# Minibinder mutations against a pyrroline-5-carboxylate reductase domain protein

The target is a pyrroline-5-carboxylate reductase catalytic N-terminal domain-containing protein.

Target sequence: MKMGILGAGFIGRAMATLAKQSGYDVMISNSRGPQTLMSTAAAIGCHVGTAREAAVFGDVVVVAVPFHSYPALPVAELEGKIVIDTCNYYPERDGHIDALDQYATTTSELIARHLHGARLVKAFNAILAKDLETDGTPPGTPHRRALPMAGDDLAAKQAVAGVLDQFGFDAVDAGPLSASWRFERAKPVYCVRLDREGLLEKLAEAKRDVEVPHGSWRR

Starting binder sequence: SELKEKLQKMYNEAVAFYTIVEEEGVEDDDLSEKDRDKLSDIIIKILDIIIKILDILLKIMEKIDKNQ

Computed backbone of the complex, before any changes:
């Protein structure tokens, strides 16, 4: 199984490391070019390439770029691919987007509109990079950390649930892509360590137009 | 109170910046990848401390408000 990773920030590197440890063949990319990633890729034990090369390479492709960068993602190369959207919207970084600020759409629906033809699943967005690297546990571990996912393609969600399990997390299907707002930034589950039962409870508590205080997971 | 509101704003901004850097690292084309990673680690550690201090202050302000 091949995994392409678009974005080499700490989330992208954590995903690449876990994928290598789980037996994936991995190619990582960034916006600066593969020559800037040679040291990083050597440390992980993975290939480097351009974003287009990583998109072609992967059977599953992880999008781990800053949200404002999604318009630059390769469209044709991702058609028909299972795409994991890890992105989060931060107005402090991305600027204000009226449709998101007014709760009229979701971050993943905007990305899916751009990546028409991709089998997009929002997953791995609601976890800090350090916790992604350290919190995974074997199947059947009591109170195993669960992470949410959402998407419109059932087979793609089943594949992403497999990735979550391989990385040490239980998967909770939060529904269609239009329901992905339930685990966006500033929702009760965002970056909170919860087992399956706790995650289901906090997903149900979410209200579309209500944001919890930033960093509630640190209180 | 006005002070509590200012502290809450500082807390929210610190957490946002912490999470952005924790996801992506710092963006600085003038630094090598190694130097960017080192700076990112330092910023994350400093922001973690600042967030903890602000959280304590906000909890104190909540107690003061309850007593009034």
């Amino acid at each position: 199984m091949k995994m392409g990773i678009l974005g080499a920030g700490f989330i992208g590197r954590a995903m690449a490391t876990l994928a290598k440890q789980s037996g994936y063949d991995v190619m990582i990319s960034n916006s600066r070019g593969p020559q800037t990633l040679m040291s990083t890729a050597a440390a992980i034990g993975c290939h480097v390439g351009t974003a287009r090369e990583a998109a072609v390479f992967g059977d599953v492709v992880v999008v781990a770029v800053p949200f404002h960068s999604y318009p630059a993602l390769p469209v044709a190369e991702l058609e028909g691919k299972i795409v994991i959207d890890t992105c989060n919207y931060y107005p402090e970084r991305d600027g204000h987007i009226d449709a998101l600020d007014q709760y009229a759409t979701t971050t993943s629906e905007l990305i899916a509109r751009h990546l028409h033809g991709a089998r997009l699943v929002k997953a791995f967005n609601a976890i800090l990079a350090k916790d992604l690297e350290t919190d995974g546990t074997p199947p059947g571990t009591p109170h195993r950390r669960a992470l949410p996912m959402a998407g419109d393609d059932l087979a793609a969600k089943q594949a992403v649930a497999g990735v979550l399990d391989q990385f040490g997390f239980d998967a909770v299907d939060a529904g269609p892509l239009s329901a992905s707002w339930r685990f966006e930034r500033a929702k009760p589950v965002y970056c909170v360590r919860l087992d399956r039962e706790g995650l289901l409870e906090k997903l149900a508590e979410a209200k579309r137009d209500v944001e919890v205080p930033h960093g509630s997971w640190r209180r | 109170s006005e002070l509590k509101e200012k502290l809450q704003k500082m807390y929210n901004e610190a957490v946002a910046f912490y999470t952005i850097v924790e996801e992506e690292g710092v963006e600085d084309d003038d630094l090598s990848e190694k130097d960017r990673d080192k700076l990112s680690d330092i910023i994350i550690k400093i922001l973690d401390i600042i967030i903890k201090i602000l959280d304590i202050l906000l909890k104190i302000m909540e107690k003061i408000d309850k007593n009034q």

All structures here are modelled, and all effects on binding are predicted from them rather than measured.

1. Does I44->M do anything to predicted binding at all? Yes, it weakens it. In the binder's second helix, I44 only grazes target F10, and the methionine design cannot be placed reliably on the target. So faint a contact does not explain the loss. The starting binder remains the parent sequence, the best so far and the basis for the next design.

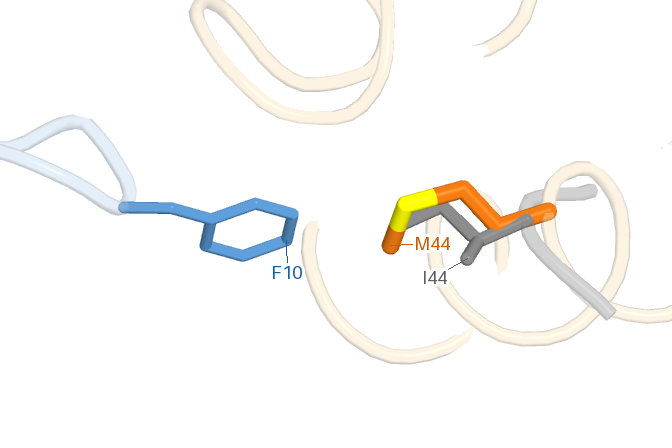
I44->M beside target F10, with the old side chain in gray, the new one in orange and the target in blue. These views use one predicted model apiece and draw its polar contacts as dashes; only those that persist from model to model count as bonds in the text.

2. Might the D37->V design be expected to bind the target more poorly? Yes, poorer binding is expected. D37, in the second helix, forms a salt bridge with target R13. Valine has no charge to offer the arginine, which is a likely cause, though the model gives no dependable picture of the new complex. D37 stays.

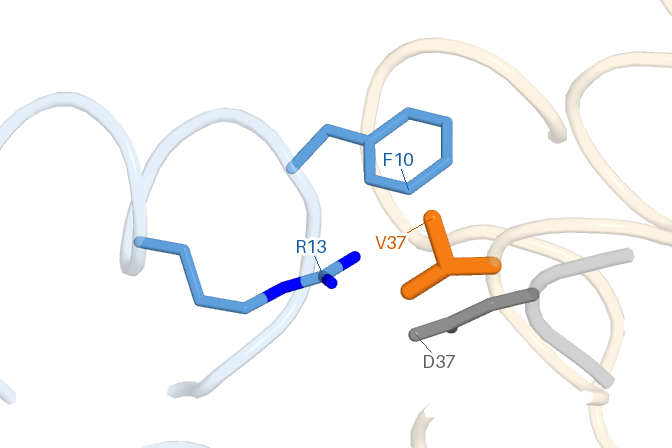
D37->V with target F10 and R13.

3. What is the verdict on E13->L: tighter, looser or the same predicted binding? Tighter. In the first helix, E13 has no stable partner, whereas leucine brushes target E92. Removing a negative charge near that glutamate may help. Elsewhere, binder E23 trades its salt bridge with target R93 for packing and a hydrogen bond with target Y90. L13 joins the parent sequence.

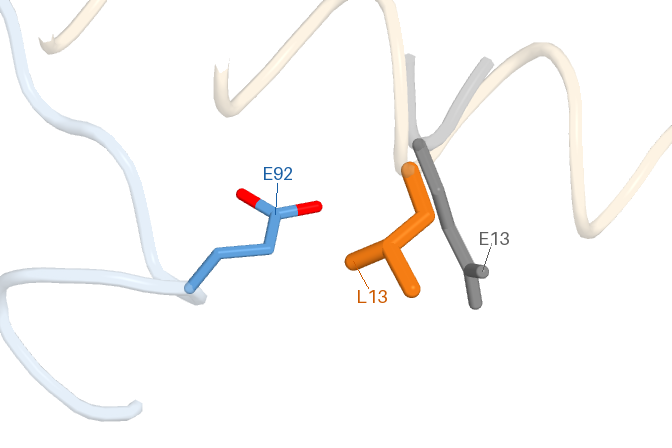
E13->L with target E92.

4. Does D37->P/I51->V have any effect on computed binding? Yes, it weakens it greatly. In the parent's second helix, D37 pairs with target R13 and I51 rests against target R218; the mutant has no trustworthy bound arrangement. Proline removes the charge and may distort the helix, while valine has a shorter reach than isoleucine. Their effects cannot be separated, and neither is kept.

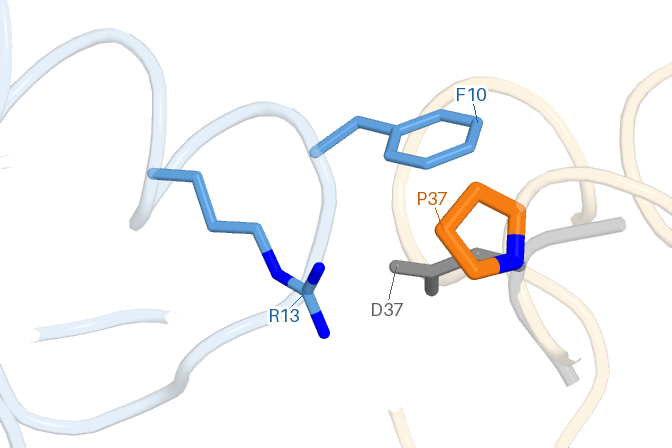
D37->P with target F10 and R13.

5. Might Y11->K be expected to make binding poorer? Yes, much poorer binding is expected. Y11, in the first helix, lightly touches target H214, G215 and R218, and with lysine the binder's placement becomes uncertain. A positive charge near R218 or the loss of the aromatic ring could be responsible, but the light contacts do not settle it. Y11 is retained.

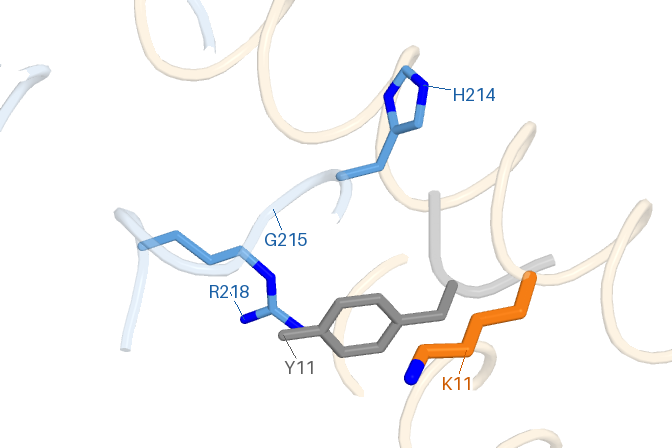
Y11->K with target H214, G215 and R218.

6. Is binding with A16->D predicted to be tighter, looser or the same? Tighter. This first-helix alanine lies against target E92. Aspartate packs against target Y90 and H214, hydrogen-bonds to H214 and forms a salt bridge with R185, while binder V15 and T19 gain contact with target W217. Together these gains appear to outweigh placing a negative charge near E92. D16 is carried forward.

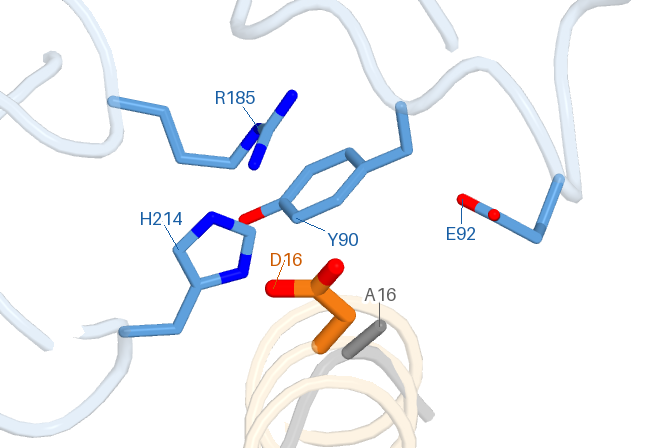
A16->D with target Y90, E92, R185 and H214.

7. Does K52->W do anything to modelled binding? Not really, it's neutral. K52, in the second helix, only skims target R218, and tryptophan finds no lasting contact. A large hydrophobic ring seems to add little without a surface to cover. The parent sequence is unchanged.

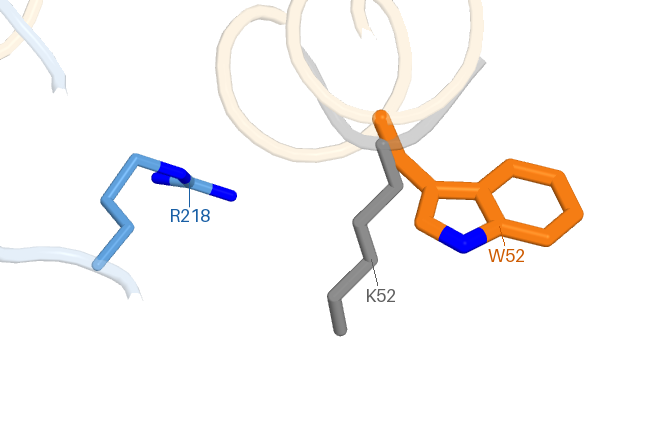
K52->W with target R218.

8. Might the S40->F design be expected to bind more poorly? Yes, far poorer binding is expected. The small S40 side chain in the second helix sits against target F10, and no convincing complex emerges once it becomes phenylalanine. Two aromatic rings can stack well, but here there is probably no room for the second. S40 stays.

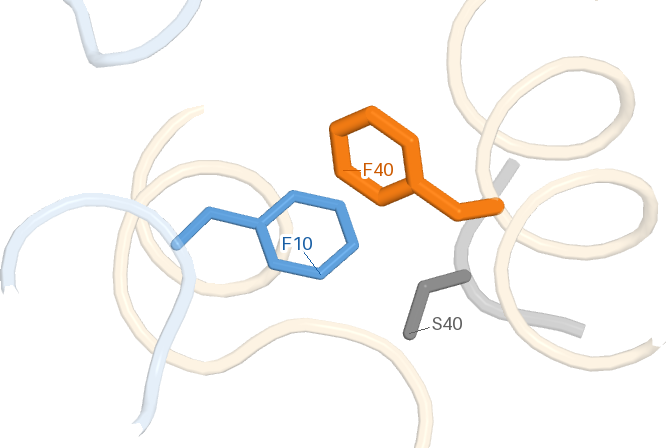
S40->F with target F10.

9. What is the verdict on E23->H/E24->D: tighter, looser or the same predicted binding? Tighter. Both residues lie at the end of the first helix. H23 keeps the backbone-to-backbone hydrogen bonds with target F10 and I11. It gives up glutamate's hydrogen bonds to target N88, Y90 and Y190, instead bonding to the backbone of I127 and packing against L128. Binder D24 still touches target P66 and adds a salt bridge with R93, and binder E27 gains contacts with target P66 and H68. Either mutation could be responsible, and both enter the parent sequence.

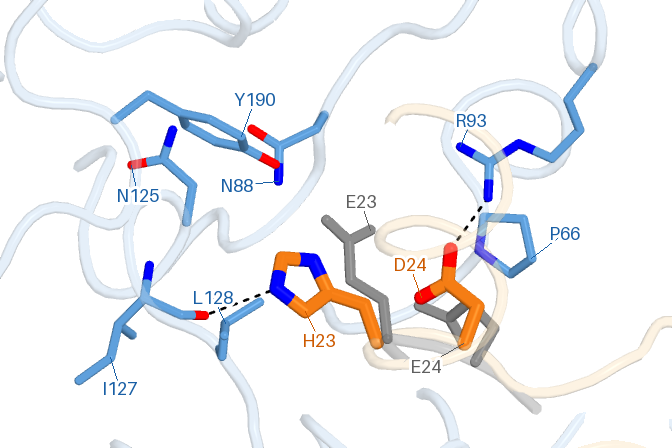
E23->H/E24->D with target P66, N88, R93, N125, I127, L128 and Y190.

10. Does E27->D change predicted binding at all? Not really, it's neutral. From the loop between the helices, E27 lies against target P66 and H68 and hydrogen-bonds to H68. The shorter aspartate forms a salt bridge with target R32 instead, so one set of contacts seems to compensate for the other. The parent sequence keeps E27.

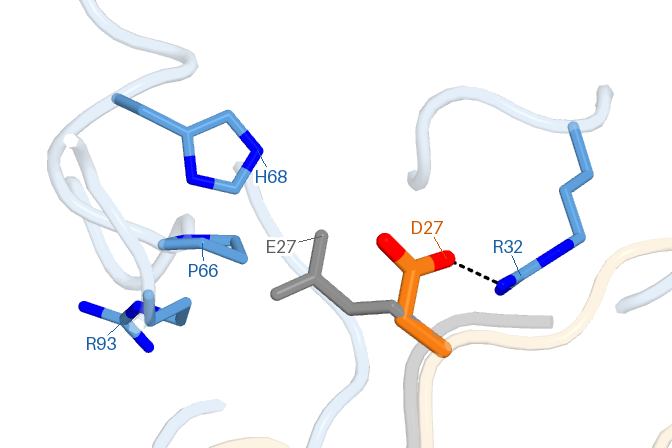
E27->D with target R32, P66, H68 and R93.

11. Should poorer binding be expected from N12->H? No; predicted binding is similar. In the first helix, N12 leans on target H214, while histidine leans on the neighbouring P213. This looks like an even exchange along the same stretch of the target, and the mutation is not adopted.

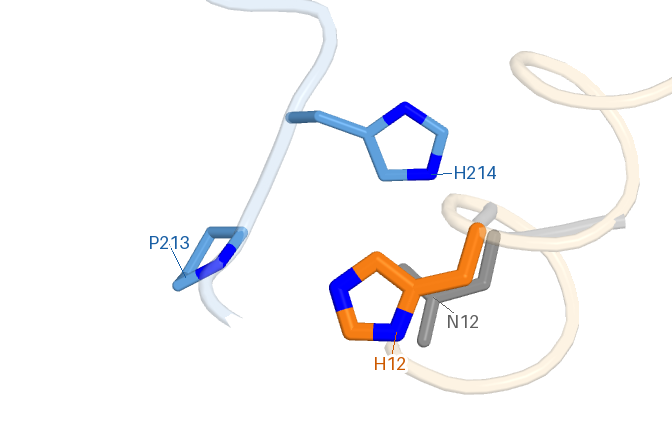
N12->H with target P213 and H214.

12. Is computed binding with Y18->D/T19->F tighter, looser or the same? Much looser. In the first helix, Y18 packs against target W217, whereas aspartate only brushes R218. Binder T19 touches target Y90 and Y190; phenylalanine leaves Y90 and spreads over L128, Y190, C191, W217 and R218. Binder D16 also loses its salt bridge with target R185 and its packing against H214. The missing tyrosine, crowding by phenylalanine or both may be to blame. Neither mutation is kept.

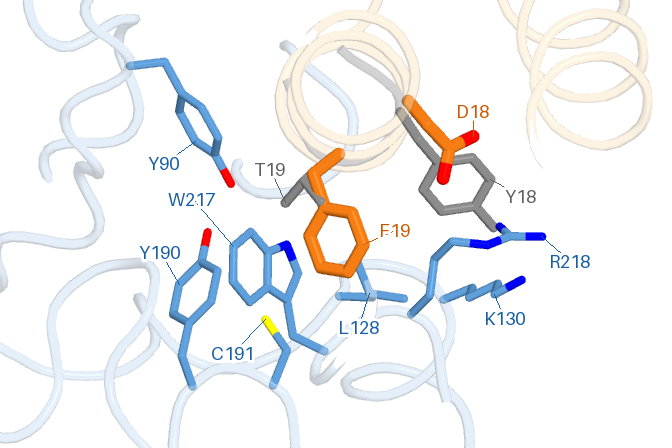
Y18->D/T19->F with target Y90, L128, Y190, C191, W217 and R218.

13. Does T19->M do anything to predicted binding? Not really, it's neutral. Methionine preserves threonine's contacts with target Y90 and Y190 and extends to L128 and W217. However, binder D16 loses its salt bridge with target R185, and binder H23 shifts its packing from target L128 to I11. The gains and losses may cancel, and T19 remains.

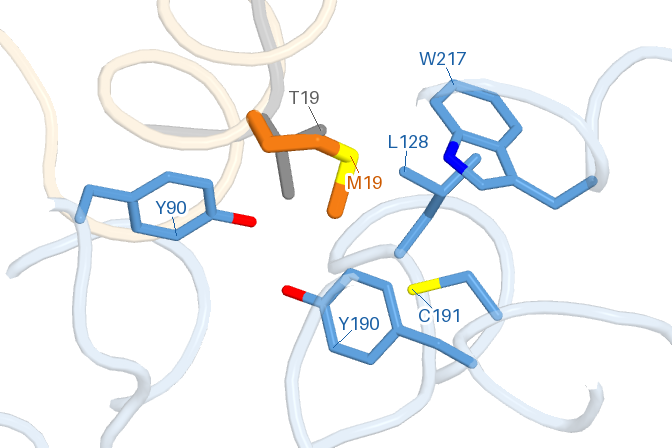
T19->M with target Y90, L128, Y190, C191 and W217.

14. Might the Y18->L/E33->Q design be expected to bind more poorly? Yes, far poorer binding is expected. Leucine meets target R218 where tyrosine meets W217. In the second helix, E33 has a salt bridge with target R32 and touches T36, while the uncharged glutamine lies against R13. Both designs that replace Y18 fare badly, suggesting that its ring matters, but neither isolates it, and the lost salt bridge may count here too. The parent sequence stands.

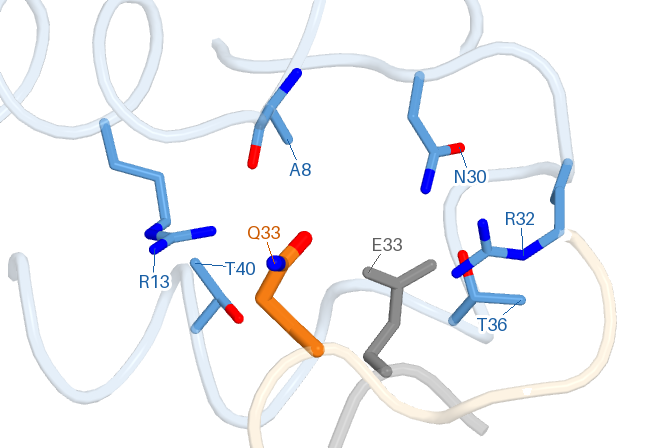
E33->Q with target R13, N30, R32, T36 and T40.

15. What is the verdict on V15->T/H23->R: tighter, looser or the same modelled binding? About the same. In the first helix, V15 nestles against target H214, G215 and W217; threonine retains only G215 but hydrogen-bonds to its backbone. Arginine at binder position 23 preserves the bonds to the backbone of target F10, I11 and I127, adds others to the backbone of T86 and F124, and packs against I11 and N125 instead of L128. The mutations may each be neutral or may offset one another. Neither is carried forward.

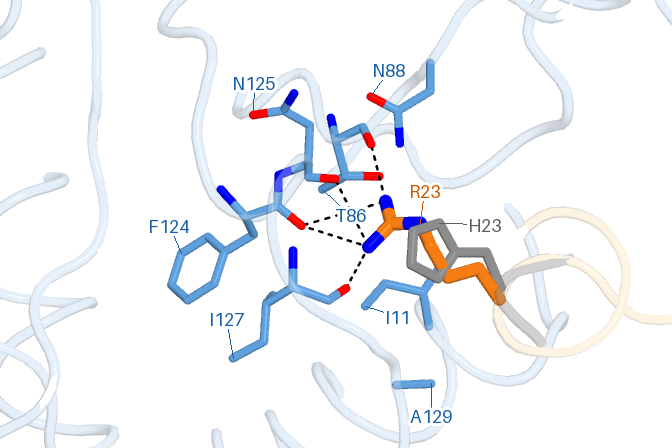
H23->R with target I11, T86, F124, N125 and I127.

16. Does E22->H affect computed binding at all? Yes, it weakens it sharply. E22, late in the first helix, packs against target L128 and A129 and hydrogen-bonds to the backbone of A129 and K130. Histidine touches L128 and K130 but makes neither bond. A carboxylate suits the exposed backbone NH groups at the start of a helix, which probably explains the preference. E22 stays.

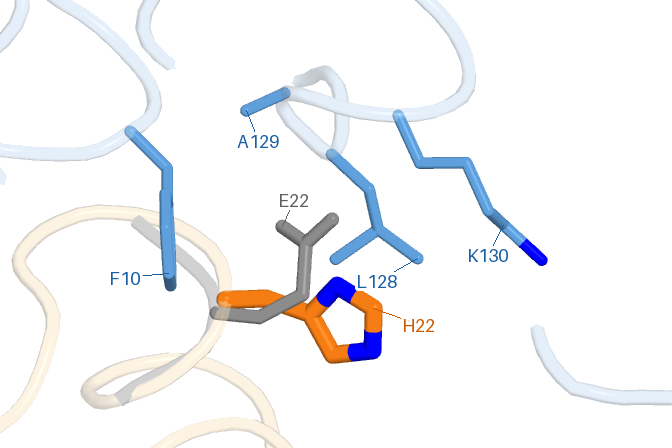
E22->H with target F10, L128, A129 and K130.

17. Might S32->R be expected to give poorer binding? No; it is expected to be similar. Neither serine nor arginine at this binder loop position holds a steady contact with the target, so the added length and charge apparently go unused. The parent sequence keeps S32.

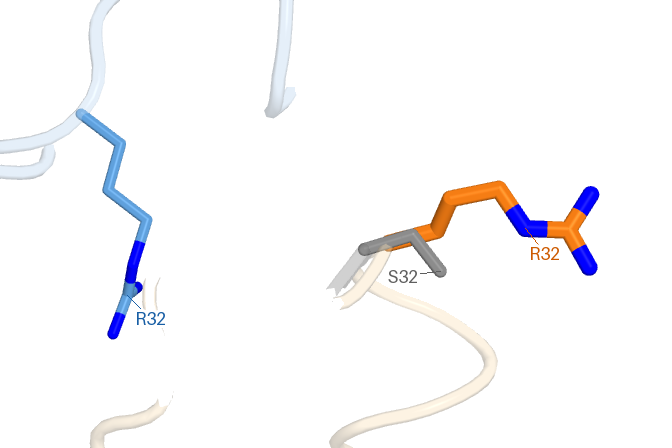
Binder mutation S32->R with the target's own R32.

The best design overall is design 9, which carries E13->L/A16->D/E23->H/E24->D. It is predicted to bind far better than the starting binder, and its interface is modelled with confidence.

Final binder sequence: SELKEKLQKMYNLAVDFYTIVEHDGVEDDDLSEKDRDKLSDIIIKILDIIIKILDILLKIMEKIDKNQ

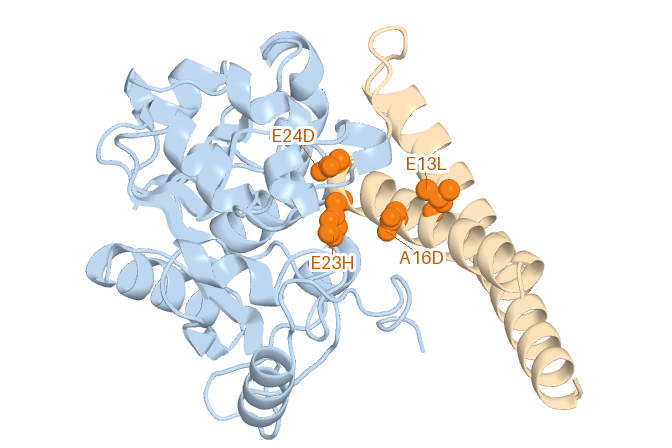
The whole final complex, with the target in pale blue, the binder in pale orange and the side chains that differ from the start as orange spheres.

The predictions favor a binder whose first helix carries most of the interface. They prefer leucine to glutamate at position 13 near target E92, aspartate at 16 facing target R185 and H214, and glutamate at 22 against the backbone of target A129 and K130. Histidine at 23 and aspartate at 24 are favored as a pair, with the backbone of 23 bonded to target F10 and I11 and the acid at 24 reaching target R93. Tyrosine is preferred at 11, and probably at 18 against target W217, while position 19 accepts threonine or methionine beside target Y90 and Y190.

In the second helix, the predictions favor aspartate at 37 opposite target R13, a small residue at 40 against target F10, isoleucine over methionine at 44 and, less certainly, glutamate at 33 by target R32. The mutations tried at binder positions 12, 27, 32 and 52 make little predicted difference. The changes to avoid, by these predictions, are removing the acid at 22 or 37, putting lysine at 11 and placing a bulky ring at 40.